The surface this nanobody came to cover lies on a helix-turn-helix domain-containing protein from Pseudomonadota. It takes in parts of two neighbouring helices, the short loops that follow them, and the end of a helix from further along the chain. Like many protein surfaces, it mixes small, greasy and charged side chains.

The target sequence was: MARGHAQRGNDADLLALADTVRAARTDANLTQADLALVSGVGRDTIIALENGRPGVSLGSALRVLKGLGLTLAPVPRR

The starting nanobody, a single antibody domain of 114 residues, was: QVQLVETGGGLVQPGGSLRLSCTASGFTLSRYINTWYRQAPGKQRELVAVIGPNGEFKNYTDSVRGRFTISRDNTKNMVYLQMNSLKPEDTAVYYCNVIGSSSWGQGTQVTVSS

This is the structural model for those sequences.
Amino acid sequence: MARGHAQRGNDADLLALADTVRAARTDANLTQADLALVSGVGRDTIIALENGRPGVSLGSALRVLKGLGLTLAPVPRR
Amino acid sequence: QVQLVETGGGLVQPGGSLRLSCTASGFTLSRYINTWYRQAPGKQRELVAVIGPNGEFKNYTDSVRGRFTISRDNTKNMVYLQMNSLKPEDTAVYYCNVIGSSSWGQGTQVTVSS
Repeated sequence: MARGHAQRGNDADLLALADTVRAARTDANLTQADLALVSGVGRDTIIALENGRPGVSLGSALRVLKGLGLTLAPVPRR
Repeated sequence: QVQLVETGGGLVQPGGSLRLSCTASGFTLSRYINTWYRQAPGKQRELVAVIGPNGEFKNYTDSVRGRFTISRDNTKNMVYLQMNSLKPEDTAVYYCNVIGSSSWGQGTQVTVSS
């Protein structure tokens, strides 16, 4: 069974962010454990982020994105 | 074109020390998070150490923490791995890289044996 942080979320925006992080991580040939080391966050945080879970702190998400050479910016809703 | 060259490997007795060096051509290492990986025969490549662009952020896998030190010299475009208190379990080919690169050098062999 999946642990709470490994369960898929249901927010479309968080899932889109999750897919972006996973793609960037796999393109960089990093495991989730590797990205945790690179970003200075826990591995469970990486797993939760890549499953679109709510409750990942904005600070942690930004550290992960910066470790992948990315940033976060608001965009207008369509 | 990115090219990474690892040097400094060798044969050393348990408890000994080695210093590995990483140089790059075709790009500036200081713009990237720099990494050291190792791969023992029959095992998956594992991340060993990372260092941020300004050198103030460093992290290590648990098995080497306290024994290995990653550092960089941006004026020479070099990254180093100081390996102290070496154990037979540290025997591997060591590779340097940067986050975002899929290109690998040939690595440098480290062998810890009595």

Residues are numbered sequentially along each chain, without an antibody numbering scheme. Every structure and outcome here came from computation, and nothing was measured in an assay. Each variant was built on, and compared with, the best design up to that point, called the parent sequence. The starting nanobody had no reliably predicted position on the target.

The variant with I33F in CDR1, F57I in CDR2 and G100N in CDR3 was predicted to bind less avidly than the parent sequence. It moved an aromatic ring from one loop to another and replaced a flexible glycine with a polar residue. Neither design settled convincingly on the target, so there were no contacts to explain the decline.

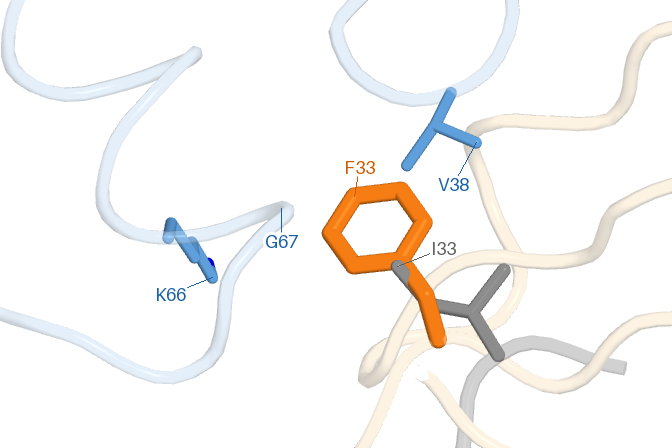
I33F beside target residues V38, K66 and G67, with the old side chain in gray, the new one in orange and the target in blue. Only one of the repeated predictions is pictured each time, with dashes for its possible hydrogen bonds; the description keeps to bonds found in a majority of the models.

Together, N59M in CDR2 and G100L in CDR3 lowered the predicted affinity. Both put a hydrophobic side chain where there had been a polar one or none. The placement of the nanobody remained uncertain, and the extra greasy surface had no identifiable partner.

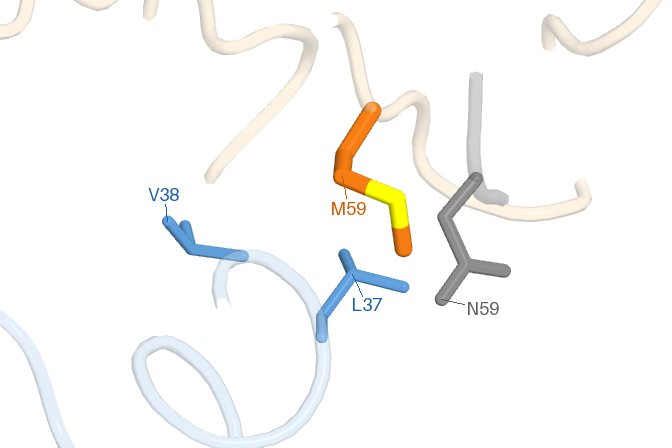
N59M with target residues L37 and V38.

F57V and N59L, both in CDR2, destabilized the modelled complex. They traded a ring and an amide for branched aliphatic side chains. Again there was no dependable binding geometry to interpret, and the starting sequence remained the parent.

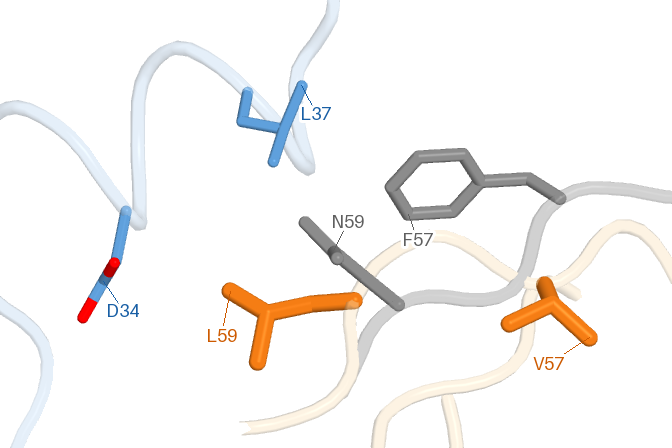
N59L and F57V near target residues D34 and L37, with the old binder laid onto the new pose.

I33L in CDR1 with I99V in CDR3 gave a binder that was likely tighter, and this became the parent sequence. These were modest changes, a shifted branch point and one methyl group fewer, yet the nanobody now took up a definite position. Its L33 rested on the target's G67, where the lack of a side chain lets a partner approach the helix backbone, and its V99 packed against the target's V38. A better fit of shapes is a plausible reason, though neither substitution was tested alone.

The new pose also showed what CDR2 was doing. The binder's F57 lay across the target's V38, S39 and G40, while the binder's N59 packed on the target's L37 and hydrogen-bonded to its backbone.

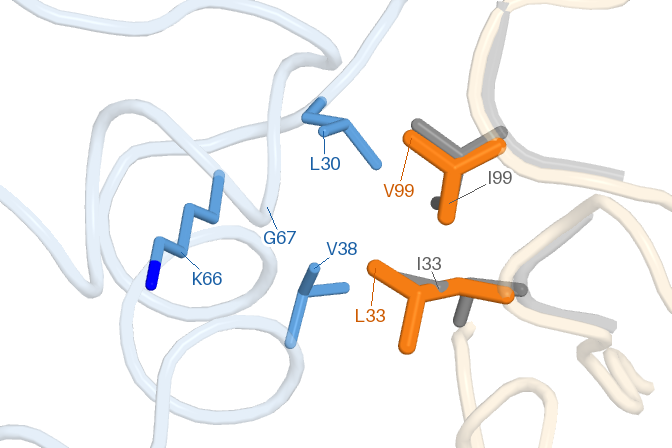
I99V and I33L with target residues L30, V38, K66 and G67.

The variant carrying F57M, N59A and G100D was expected to bind far less avidly than its parent, and it no longer had a well-defined pose. Methionine lacks the flat face that F57 had laid on the target, and alanine cannot make the side-chain hydrogen bond of N59. Aspartate also put a charge where the binder's G100 had only grazed the target's A28. Any of these could have contributed.

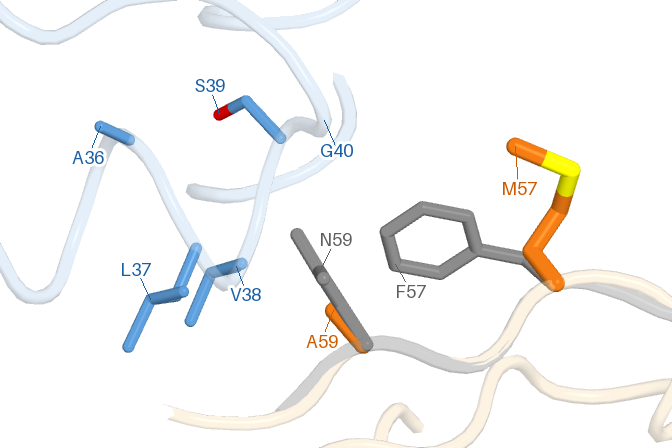
F57M and N59A near target residues A36 to G40, with the variant laid onto the earlier design's pose.

Introducing G55D in CDR2 along with V99I reduced the predicted affinity and left the docking uncertain. The binder's G55 had made no consistent contact, whereas V99 had sat against the target's V38. Restoring isoleucine may have crowded that spot, which would fit the earlier gain with valine, but replacing a loop glycine could also have changed the shape of CDR2.

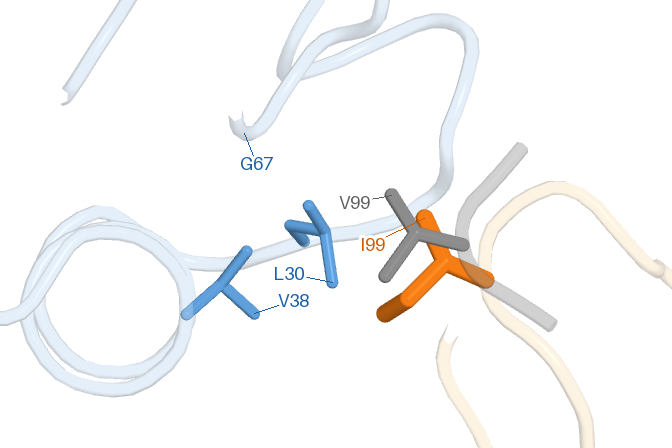
V99I with target residues L30, V38 and G67.

N59S, paired with S102T in CDR3, strongly destabilized the predicted complex, which lost its clear geometry. Serine can form hydrogen bonds, but it is shorter than asparagine and may not have reached the backbone of the target's L37. The binder's S102 had merely brushed the target's N29, making position 59 the likelier source of the loss.

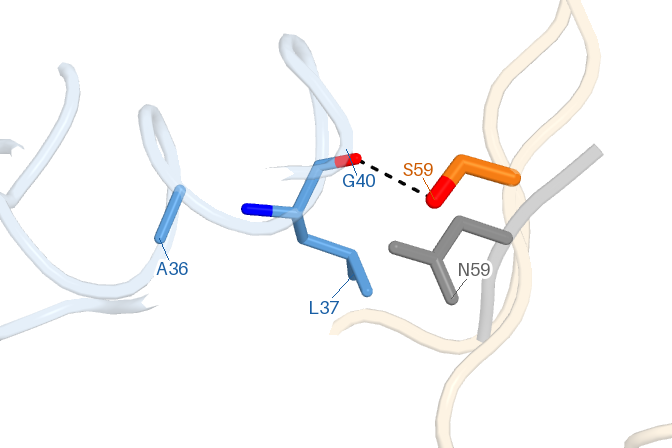
N59S with target residues A36, L37 and G40.

With F57W and K58E in CDR2, the binder was likely looser than the parent sequence, and its position was again unresolved. Tryptophan kept an aromatic face, but its larger ring may have fitted poorly over the target's V38, S39 and G40. The binder's K58 had no lasting contact, although reversing its charge could have mattered indirectly.

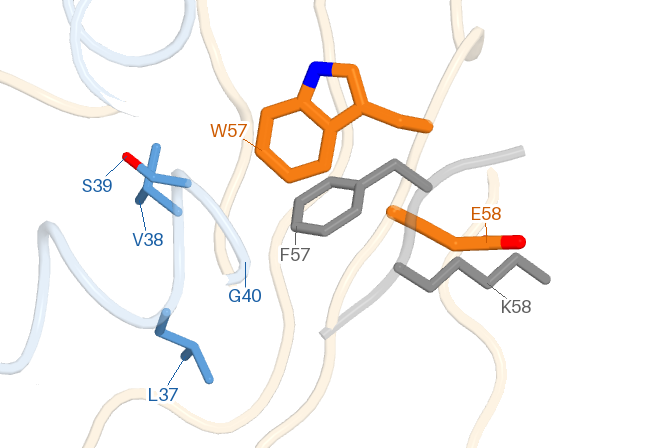
F57W and K58E near target residues L37, V38, S39 and G40.

The R31T and L33F variant, altered only in CDR1, was predicted to bind far more avidly and became the new parent sequence. Where leucine had reached only the target's G67, phenylalanine packed against V38, K66 and G67, spanning two helices. A broad ring suits such a site, since it can cover a valine, the aliphatic stem of a lysine and the backbone exposed at a glycine.

Binder position 31 had no steady contact with either side chain, so the contacts point to F33, though a contribution from R31T cannot be excluded. The same phenylalanine had appeared in the first variant without a predicted benefit, in the company of I99, I57 and N100. Its value apparently depended on the rest of the sequence.

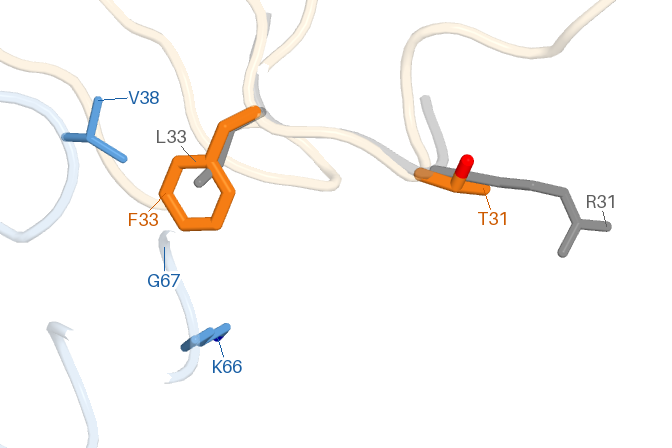
L33F and R31T with target residues V38, K66 and G67.

Combining F57E with S102L left the predicted affinity about where it was. The binder gave up the packing of F57 on the target's V38, S39 and G40, but E57 formed a salt bridge with the target's K66. The binder's V50 also gained contact with the target's L37, and L102 skimmed the target's D27, A28 and N29. The new interactions may have offset the missing ring. With no net gain, the parent sequence was kept.

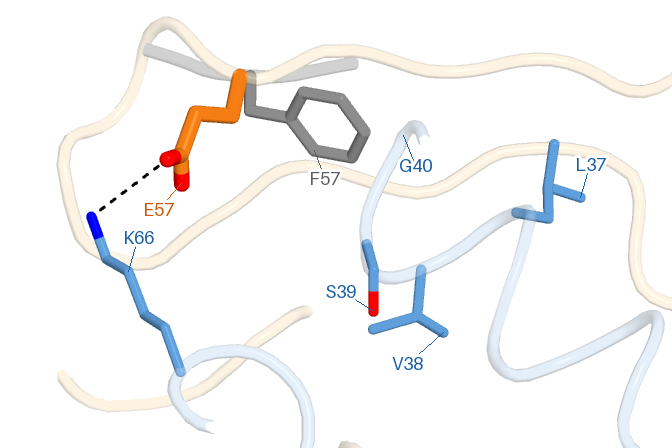
F57E with target residues L37 to G40 and K66.

F33G, N59T and S102I together greatly destabilized the modelled complex, and no trustworthy pose remained. Glycine removed the ring that had covered the target's V38, K66 and G67. Threonine, shorter than asparagine and branched near the main chain, may have been unable to keep the hydrogen bond to the target's L37. With both contacts disturbed, little could be learned about isoleucine at peripheral position 102.

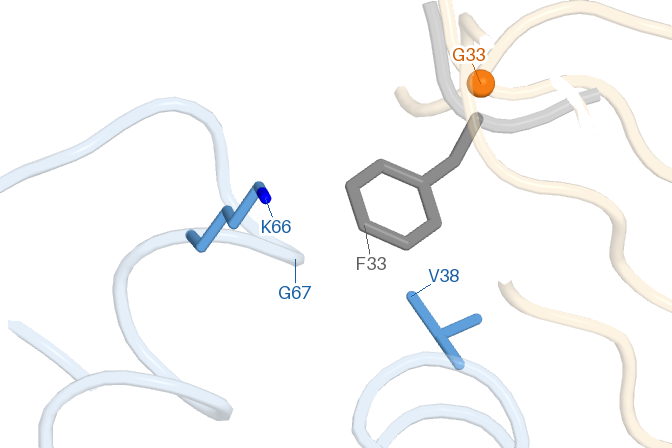
F33G near target residues V38, K66 and G67, with the variant laid onto the earlier design's pose.

Y32N in CDR1, with N54D and F57E in CDR2, produced a binder likely on par with the parent sequence, which stayed in place. E57 again exchanged ring packing for a salt bridge to the target's K66. The binder's D54 came only into glancing contact with that lysine, as did N32 with the target's G69, and neither position had touched the target consistently before. The two acids may have been competing for one positive charge.

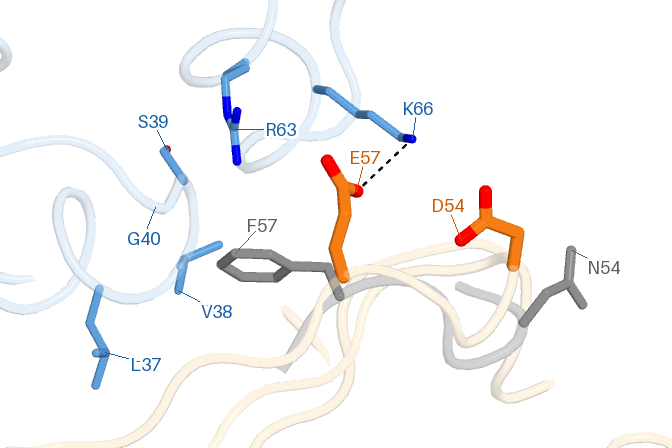
F57E and N54D with target residues L37 to G40, R63 and K66.

The variant with F57V and G100F was expected to bind much less avidly, and it could not be placed with confidence. Valine offered neither the breadth of phenylalanine over the target's V38, S39 and G40 nor a charge to pair with its K66. Meanwhile, a large ring replaced the binder glycine next to the target's A28, where it may have clashed or distorted CDR3.

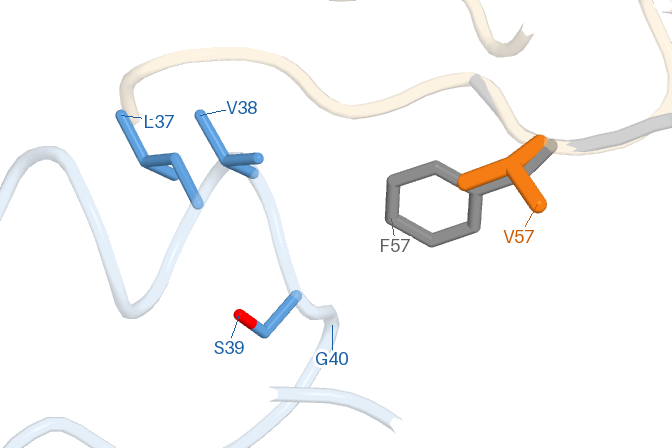
F57V near target residues L37 to G40, with the variant laid onto the earlier design's pose.

N54D and E56D in CDR2, together with S102L, increased the predicted affinity, and all three were carried into the parent sequence. The binder's N54 had made no steady contact, but D54 formed a salt bridge with the target's K66, this time with F57 retained. D56 stayed clear of the target, as E56 had, and L102 lightly touched the target's D27, A28 and N29, where serine had reached only N29. Adding a charge pair while keeping the ring is an appealing explanation, but the three substitutions were not separated.

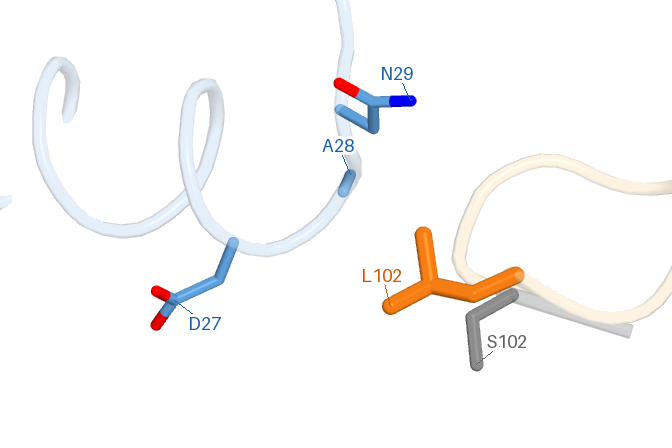
S102L with target residues D27, A28 and N29.

V50T and N59R, both in CDR2, sharply destabilized the predicted complex. The nanobody adopted a different pose, in which R59 packed on the target's L30 and formed a salt bridge with its D34, in place of asparagine's packing and hydrogen bond at L37. T50 still touched the target's V38, but brought a hydroxyl to a greasy contact. The long arginine probably did not fit the original arrangement, and its new salt bridge evidently did not make up for what was lost.

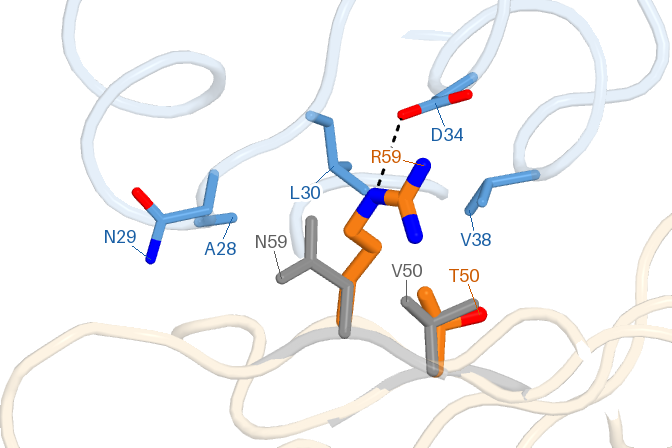
N59R and V50T near target residues A28, N29, L30, D34 and V38, with the old binder laid onto the new pose.

V50M with V99Y made for a binder that was likely far looser, with no settled position on the target. Both binder valines had packed against the target's V38, one from CDR2 and the other from CDR3. Enlarging them together probably overfilled the space around that side chain.

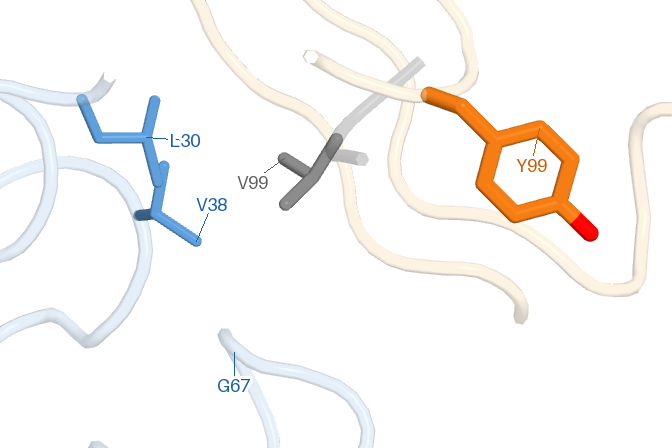
V99Y near target residues L30, V38 and G67, with the variant laid onto the earlier design's pose.

The variant combining Y32N, F57E and the CDR3 substitution S101N was predicted to bind about as well as the parent sequence and was not kept. Once more, E57 paired with the target's K66 instead of lying over V38, S39 and G40. The binder's N32 just reached the target's G69, and position 101 remained out of steady contact. Glutamate again looked like a workable alternative to the ring, without offering an advantage.

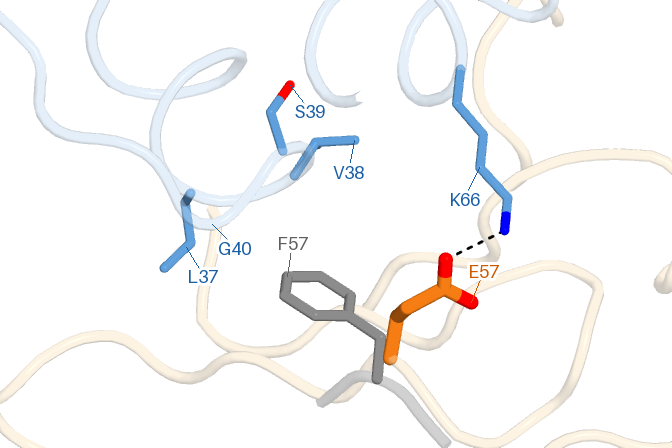
F57E with target residues L37, V38, S39, G40 and K66.

Changing the binder by N59D and V99Y caused a large drop in predicted affinity, and the pose became unreliable. Aspartate is close to asparagine in shape, but lacks the amide group that can donate a hydrogen bond, which may have cost the link to the backbone of the target's L37. Tyrosine again put a bulky ring where valine had fitted against the target's V38. Either change could account for the result.

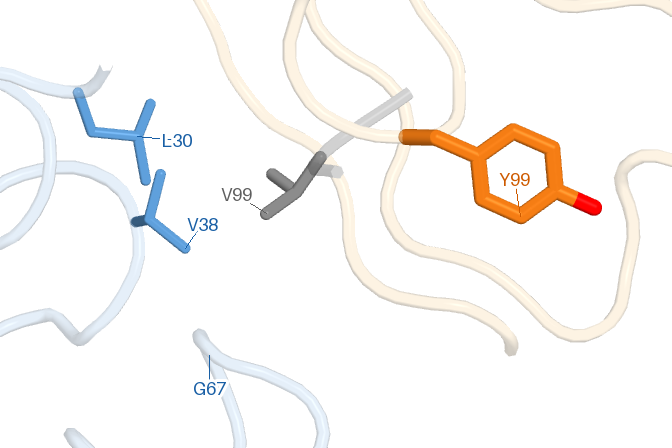
V99Y beside target residues L30, V38 and G67, with the variant laid onto the earlier design's pose.

Y32N and S101N left the stability of the modelled complex essentially unchanged, and the parent sequence was retained. Neither binder position had a steady contact before or after. The salt bridge between the binder's D54 and the target's K66 disappeared without an evident penalty, a reason not to give it too much credit for the earlier gain. This variant also differed from the Y32N, F57E and S101N variant only at position 57, and their similar outcomes suggest that F57E itself was roughly neutral.

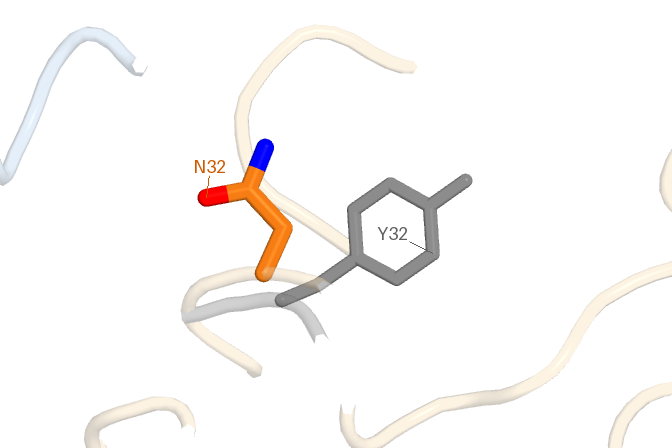
Y32N, with no target residue close enough to be drawn.

The best design overall was the one that acquired N54D, E56D and S102L, on top of R31T, I33F (by way of leucine) and I99V. It was predicted to bind far better than the starting nanobody, although its modelled interface was only moderately confident.

Its sequence was: QVQLVETGGGLVQPGGSLRLSCTASGFTLSTYFNTWYRQAPGKQRELVAVIGPDGDFKNYTDSVRGRFTISRDNTKNMVYLQMNSLKPEDTAVYYCNVVGSLSWGQGTQVTVSS

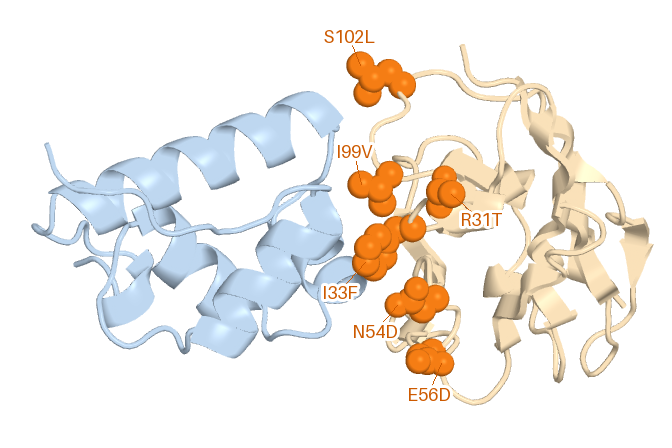
The final complex, with the target in pale blue, the binder in pale orange and the side chains that differ from the start as orange spheres.

For this target, the predictions favor a close hydrophobic fit around its V38. On the binder, that means a phenylalanine at 33, which also covers the target's K66 and G67, and compact valines at 50 and 99. They favor asparagine at 59, packing on the target's L37 and hydrogen-bonding to its backbone: every variant that replaced it fared worse, though each carried other substitutions too. The framework residue L47, never varied, adds packing on the target's D34 and L37.

At binder position 57, the predictions favor either phenylalanine over the target's V38, S39 and G40 or glutamate paired with its K66. An aspartate at 54 can reach the same lysine, but that bridge appears dispensable, and acids at both positions brought no predicted gain. Binder positions 32, 101 and 102 look comparatively tolerant. The changes to avoid, as far as these combined substitutions can show, are extra bulk at 50 or 99, loss of the ring at 33, any replacement of N59 or G100, and aliphatic side chains or tryptophan at 57.